Substitutions in a nanobody designed against a ToxN/AbiQ family toxin

The target was the ToxN/AbiQ family toxin of a type III toxin-antitoxin system from Geotoga petraea.

Target sequence: MYFYRINKNYIDYLRNFDKNVRKKPNRVYIGIVLSLENYNYFVPLSSPKTKHQKMKNNIDFLKIDKGNLGVLNFNNMIPVDKKDLLYIDFSNIQDIKYKNLLINQYRWIDSNKIKIFKKAEKLYNKFIKNELIKNVKERCCNFLLLEDKLEL

Starting nanobody, numbered sequentially along the chain: QVQLVESGGGLVQAGGSLRLSCAASRRTDNINAVAWFRQAPGKEREFVAKIRWSIDRTTYGDSVKGRFTISRDKGKNTVYLQMDSLKPEDTAVYYCAARVAALGGPLNEVYHYWGQGTQVTVSS

Co-folded model of the target and the binder:
């Protein structure tokens, strides 16, 4: 499992259709493959904030190390083709504090990859079956719409 | 391994119709989408239409919406592209492509198999 940034032009393109697509151009994502449709989905990472430690996990997000290392926002996951991925090589990161944060996030995520995969798959499946409660569905990206736009 | 074969291309007058077929050379249970693309000389490949198996969804490119219809024959393992109200700008080589269920690995291709293409020419 690797960390990526996503091509800014592709992010801007998707945001024309879905306001739930994250805007920050240097946002870090992790890649997963959804078993039902085999789309490559990318889940954004958030840096740790004090509020993360007090949040409860939900179907659409997961605290990294109890929130000490931020969160994974499955509700904002998006489908991305390989051509729009920018691989992050940790050896090239000059900011030591940020580099150490990413390494610690990676270690936790790698140790929890089965749970992360299952969580993304469950959210996606409930979304396409229209089984999410209204407020959860509204904060999710529109997975089906974005999949249509991936091919256009 | 799946091989895709397009057929039904040819020469047609503007305003006419053609029906393209995309047949798999072997039956496979793991195809989850088939799409049509087209490429005119000197232009980039353009998405035309897609049909998905698992969620019964069709998608069309803006330039063909309302004129083209994608469908499948479940019994024959064949996908069709009905092209009506044809225009000279529809002239291109038409390719079908198939997406299959995950076979494992870190990242999948969008389409795993491609046909060789069939020429469609629309005269004035």
């Amino acid at each position: 499992m690797y960390f990526y940034r996503i091509n800014k032009n592709y992010i801007d393109y998707l945001r024309n259709f879905d306001k739930n697509v994250r805007k920050k151009p240097n946002r870090v994502y992790i890649g997963i493959v959804l078993s039902l449709e085999n789309y490559n989905y990318f889940v954004p990472l958030s840096s740790p904030k004090t509020k993360h430690q007090k949040m409860k996990n939900n179907i659409d997000f997961l605290k990294i190390d109890k929130g000490n290392l931020g969160v994974l926002n499955f509700n904002n996951m998006i489908p991305v083709d390989k051509k729009d991925l920018l691989y992050i090589d940790f050896s090239n990161i000059q900011d030591i504090k940020y580099k150490n944060l990413l390494i610690n996030q990676y270690r936790w995520i790698d140790s929890n990859k089965i749970k992360i995969f299952k969580k993304a798959e469950k959210l996606y499946n409930k979304f396409i079956k229209n089984e999410l409660i209204k407020n959860v569905k509204e904060r999710c990206c529109n997975f089906l719409l974005l999949e249509d736009k991936l091919e256009l | 391994q799946v091989q895709l074969v397009e057929s039904g291309g040819g020469l047609v007058q503007a305003g006419g119709s053609l029906r393209l077929s995309c047949a798999a050379s072997r039956r496979t249970d793991n195809i989850n989408a088939v799409a049509w693309f087209r490429q005119a000389p000197g232009k980039e490949r353009e998405f035309v239409a897609k049909i998905r198996w698992s969620i019964d969804r069709t998608t069309y490119g803006d330039s063909v919406k309302g004129r083209f219809t994608i469908s499948r024959d479940k019994g024959k393992n064949t996908v069709y592209l009905q092209m009506d109200s044809l225009k000279p700008e529809d002239t291109a080589v038409y390719y079908c492509a198939a997406r299959v269920a995950a076979l494992g690995g870190p990242l999948n291709e969008v389409y795993h198999y491609w046909g060789q293409g069939t020429q469609v020419t629309v005269s004035s």

All structures and binding outcomes described here were computed, and none was measured.

The first variant combined I55N in CDR2 with A102K and N108I in CDR3, and it ranked lower than the starting sequence. Originally, I55 rested on target L144, while A102 and N108 hydrogen-bonded to the target strand carrying N38 and N40. Isoleucine cannot make the side-chain hydrogen bond of N108, but the variant could not be placed reliably, so the cause remained open.

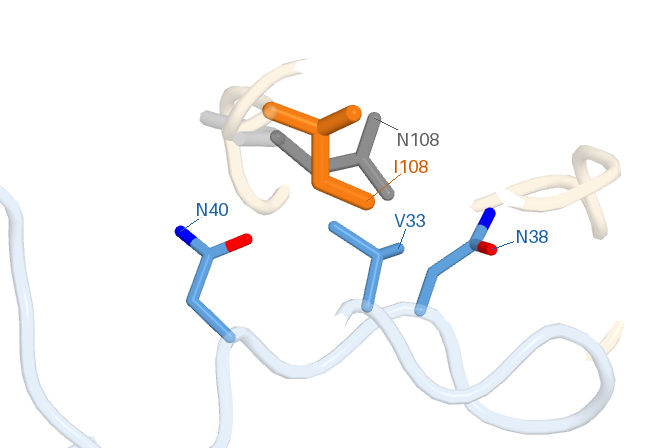
N108I near target V33, N38 and N40, with the old side chain gray, the new one orange and target residues blue. The close-ups each come from a single predicted structure, whose polar contacts are dashed; only those that persist from model to model count as bonds in the text.

R57K, A102D and L107F together gave a predicted loss. In the parent sequence, R57 in CDR2 formed a salt bridge with target D148, the A102 backbone bonded to target N38, and L107 in CDR3 lay against target N40, F42 and K82. A rigid ring may have fitted poorly in the leucine's place, though no dependable complex emerged to show it.

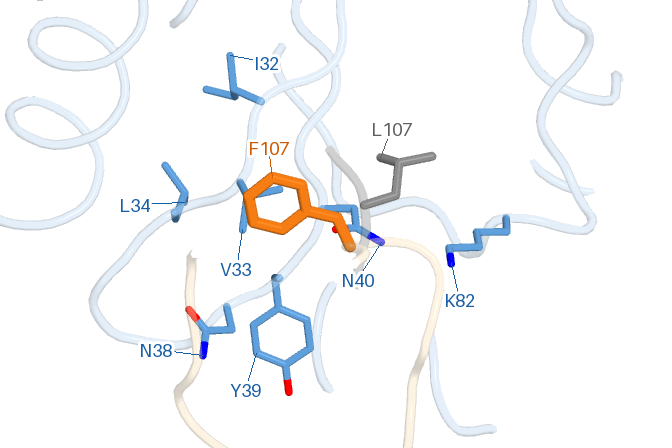
L107F overlaid on the parent's pose, near target V33, N40 and K82.

The variant carrying K50R, R52T and L107D was predicted to bind worse. In CDR2, K50 had paired with target E151, and R52 with target E37 and E147. Removing a positive charge and adding a negative one plausibly suited this acidic site badly, as did giving up a hydrophobic leucine, but the variant's binding geometry was unresolved.

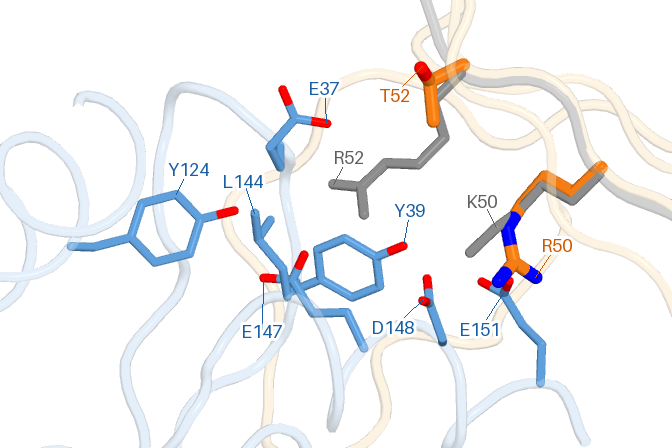
R52T and K50R overlaid on the parent's pose, with target E37, Y39, E147 and E151.

R52K alone was predicted to be harmful. Lysine kept the charge but lacked the broad, flat guanidinium group of the arginine, which had bridged target E37 and E147 while lying against Y39. Again there was no trustworthy placement, suggesting that in the starting arrangement charge alone was not enough here.

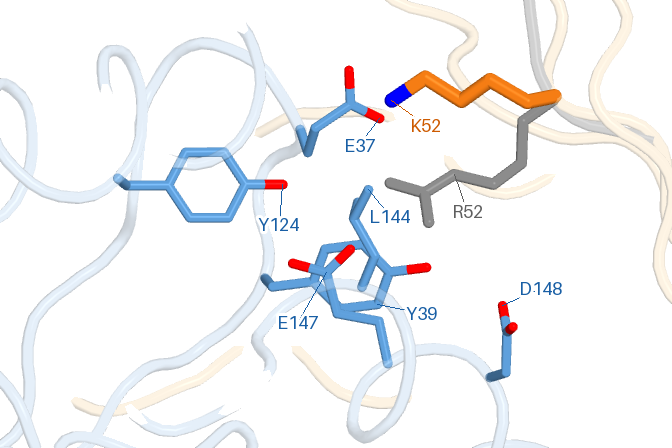
R52K overlaid on the parent's pose, with target E37, Y39 and E147.

S54N and I55V in CDR2, with Y111K in CDR3, produced a large predicted gain, and this variant became the parent sequence. Where S54 had hydrogen-bonded to target E37, N54 lay against that residue and bonded to it through the backbone. Position 55 moved from target L144 to E37, and K111 gave up the tyrosine's hold on target E151 without finding a lasting partner.

The whole nanobody also shifted. Its N32 and R52 made new contacts with target Y39, K50 lost its hydrogen bond there, and framework F37 replaced F47 against target L152. The gain may have come from this reseating, and no single substitution could be credited.

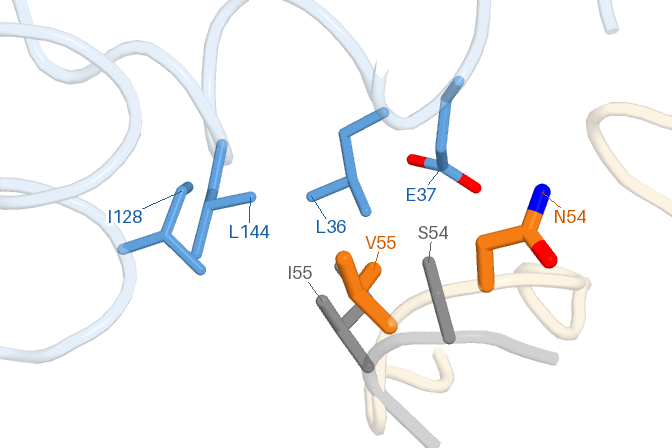
I55V and S54N, with target L36, E37, I128 and L144.

R57Y was predicted to be helpful and was carried forward. Tyrosine lay on the target helix at L144 and D148, as arginine had, but could not form the salt bridge. Target D148 also lost its pairing with nanobody R52 and paired with K50 instead. The ring probably covered the helix well while easing a crowd of positive charges around one aspartate.

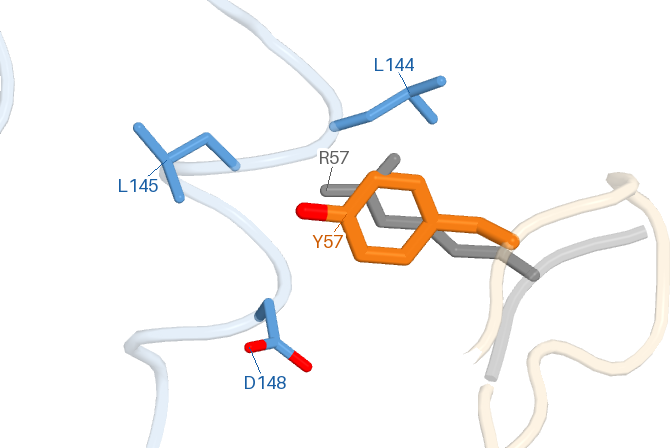
R57Y beside target L144, L145 and D148.

H112R in CDR3 left the ranking essentially unchanged and was not kept. Both side chains hydrogen-bonded to the backbone of target E151 and touched L152. Arginine added a bond to the target L152 backbone, but nanobody K50 lost its own bond there, so the changes may simply have cancelled.

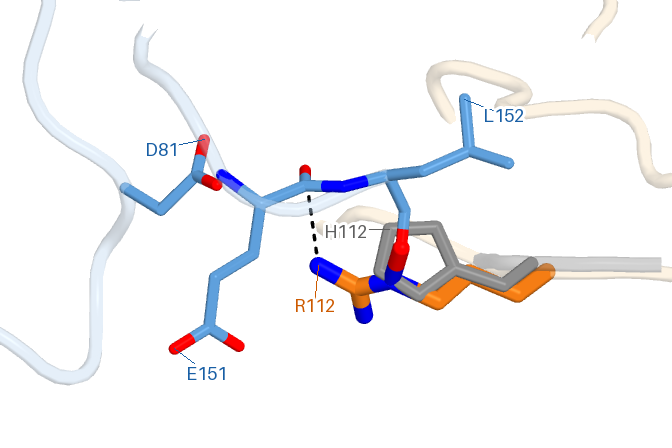
H112R with target D81, E151 and L152.

With N32F in CDR1, the nanobody was expected to be a weaker binder. Asparagine had hydrogen-bonded to the backbone of target E37 while touching Y39. Phenylalanine contacted target N38 and Y39 but could not supply that bond, and nanobody K50, V55 and N108 each lost some packing. The added hydrophobic surface apparently did not repay these losses.

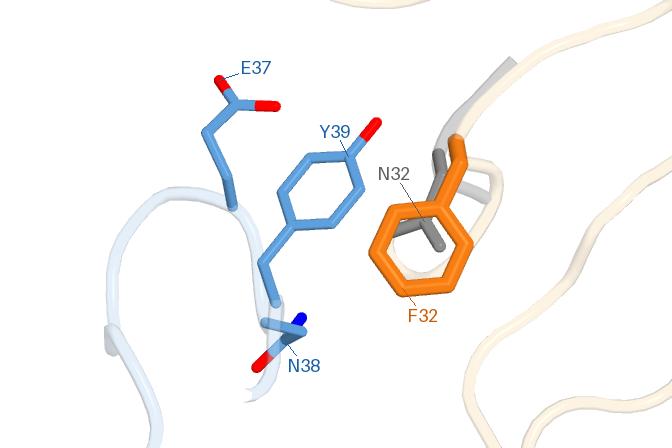
N32F beside target E37, N38 and Y39.

Combining N32G, Y57G and A101D caused a large predicted loss. The glycines gave up the contacts of N32 with target E37 and Y39, and of Y57 with target L144 and D148. In CDR3, D101 sat more closely against target N38 than alanine had. Stripping two interface side chains, and perhaps loosening their loops, was the likeliest explanation, although the added negative charge could have contributed.

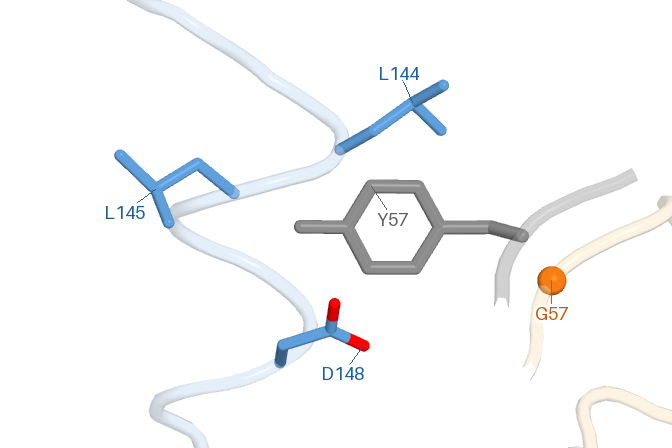
Y57G beside target L144, L145 and D148.

A98V, at the base of CDR3, was predicted to be harmless but brought no gain, so alanine stayed. Both residues only grazed target L152, and the extra methyl groups found nothing new on the target.

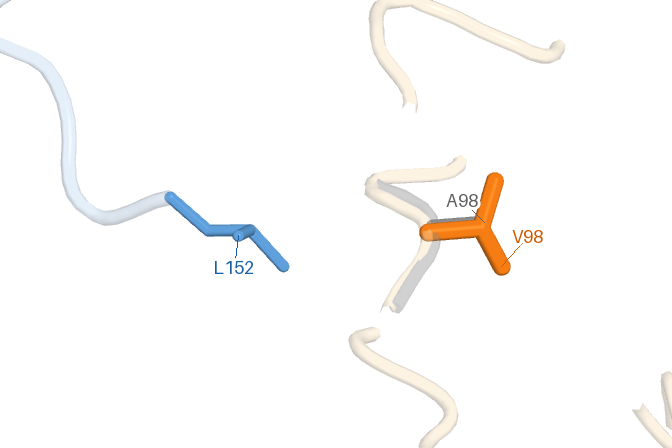
A98V near target L152.

A variant with N54D, A98S and N108S ranked about level with the parent sequence and was set aside. D54 added contact with target L36 and a backbone bond to E37, but put its negative charge near that glutamate. S98 remained marginal to target L152. S108 preserved the asparagine's hydrogen bonds to target N38 and N40 while trading contact with V33 for N38. Serine therefore looked able to serve this strand, though opposing effects could have been hidden in the combination.

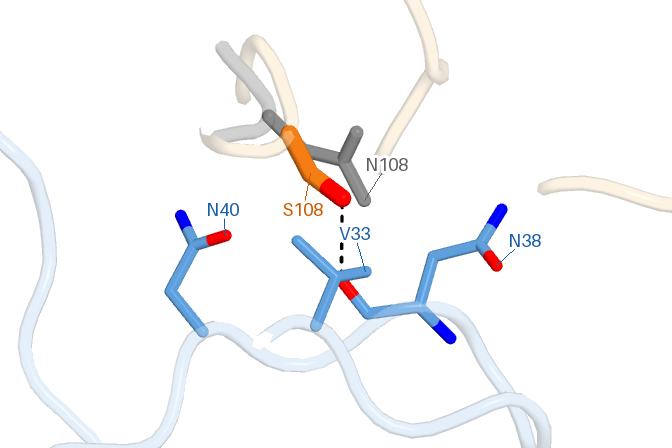
N108S with target V33, N38 and N40.

D29P in CDR1 made no appreciable difference to predicted binding and was not retained. Neither residue engaged the target consistently, which probably explains why losing a charge and constraining the backbone mattered so little.

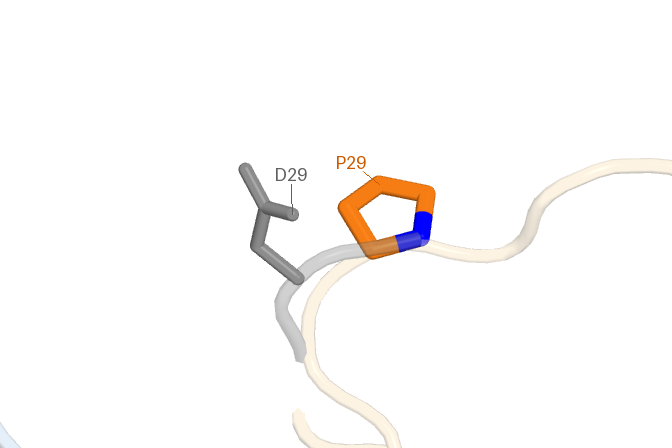
D29P, with no target residue near enough to be drawn.

N32Y, A97L and E109D together ranked far lower. Y32 exchanged the hydrogen bond to the target E37 backbone for one to N38, and lay against N38 and Y39. In CDR3, L97 still touched target L152 and D109 still paired with target K82, but elsewhere nanobody K50 and N54 lost contacts. The resemblance to N32F suggested that a ring at position 32 disturbed CDR2, although the other two substitutions could not be cleared.

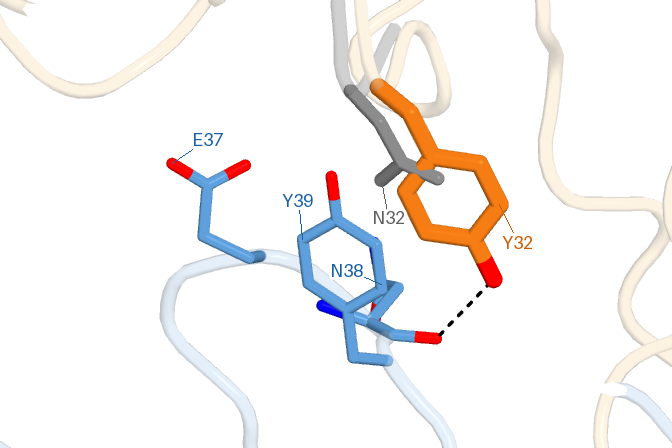
N32Y beside target E37, N38 and Y39.

The L107Y variant was predicted to bind worse. Leucine had nestled among target Y4, G31, N40, F42 and K82, a patch formed mostly by strands. Tyrosine kept target Y4, G31 and F42 but lost N40 and K82, and nearby nanobody L103 and N108 lost their packing against target N38 and V33, respectively. The longer, rigid side chain seemed to keep CDR3 from settling.

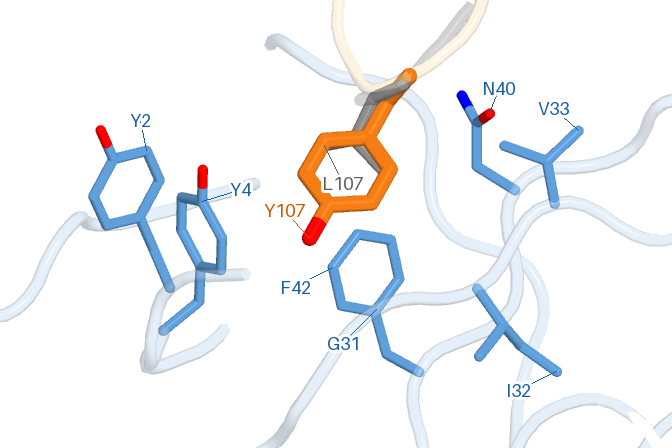
L107Y among target Y4, G31, V33, N40 and F42.

R52N was predicted to be roughly neutral, and arginine was retained. Asparagine only skimmed the target, giving up salt bridges to E37 and E147 and a hydrogen bond to Y39. Nanobody V55 gained a backbone bond to target E37, but the contacts did not really explain such tolerance. Given the earlier R52K result, the shifted interface may have depended less on this arginine than the starting one did.

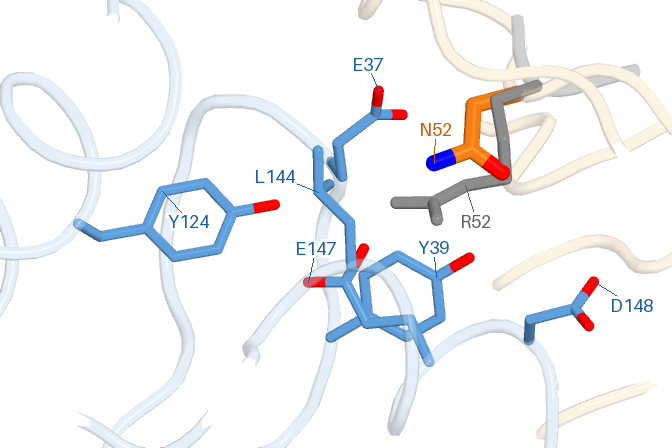
R52N with target E37, Y39, L144 and E147.

N32Q gave a predicted gain and entered the parent sequence. Glutamine kept the asparagine's contact with target Y39 and its hydrogen bond to the E37 backbone, and added another to the N38 backbone. One extra methylene evidently let the amide reach both, without the losses elsewhere seen in the aromatic variants.

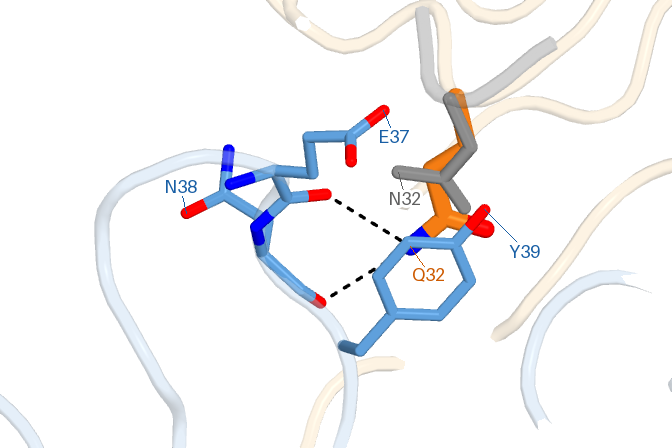
N32Q beside target E37, N38 and Y39.

E109A ranked about the same as the parent sequence and was not adopted. Glutamate had formed a salt bridge with target K82, which alanine scarcely reached. The pair seemed to contribute little, as often happens when charged groups are nearly as well satisfied by water.

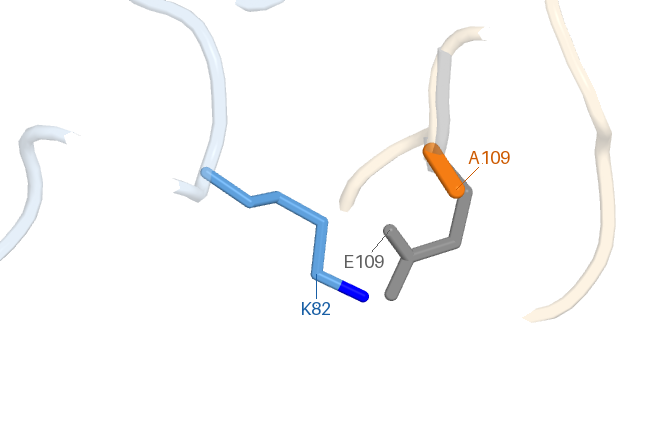
E109A near target K82.

The best design overall carried N32Q, S54N, I55V, R57Y and Y111K. It was expected to be a much stronger binder than the starting nanobody, and its interface was modelled with confidence.

Final sequence: QVQLVESGGGLVQAGGSLRLSCAASRRTDNIQAVAWFRQAPGKEREFVAKIRWNVDYTTYGDSVKGRFTISRDKGKNTVYLQMDSLKPEDTAVYYCAARVAALGGPLNEVKHYWGQGTQVTVSS

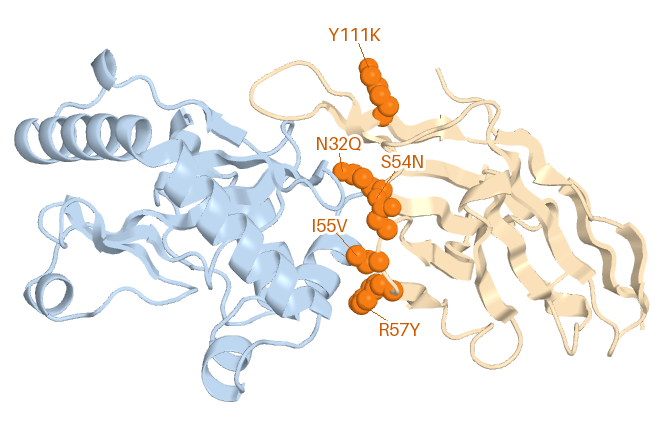
The final complex, with the target pale blue, the nanobody pale orange and side chains that differ from the start as orange spheres.

For this target, the predictions favored a binder that engaged the E37 to N40 segment, the helix bearing L144 and D148, and the C-terminal E151 and L152. The first called for polar side chains able to bond to its backbone, namely glutamine at nanobody position 32 and asparagine, or possibly serine, at 108, with leucine at 107 fitting the neighboring patch. The helix suited tyrosine at 57, with nanobody K50 and T59 holding target D148. Nanobody F37, K50, A97, R99 and H112 gathered around the target's C-terminus. The binder's N54, V55 and K111 were favored as a set.

The predictions argued against aromatic residues at 32 or 107, and against the combination that reduced both 32 and 57 to glycine. Positions 29, 98, 109 and 112 tolerated the single substitutions tried, while 52 accepted asparagine in the later pose but not lysine in the original one. In the later pose, side-chain fit and hydrogen bonds to the target backbone appeared to matter more than keeping every salt bridge.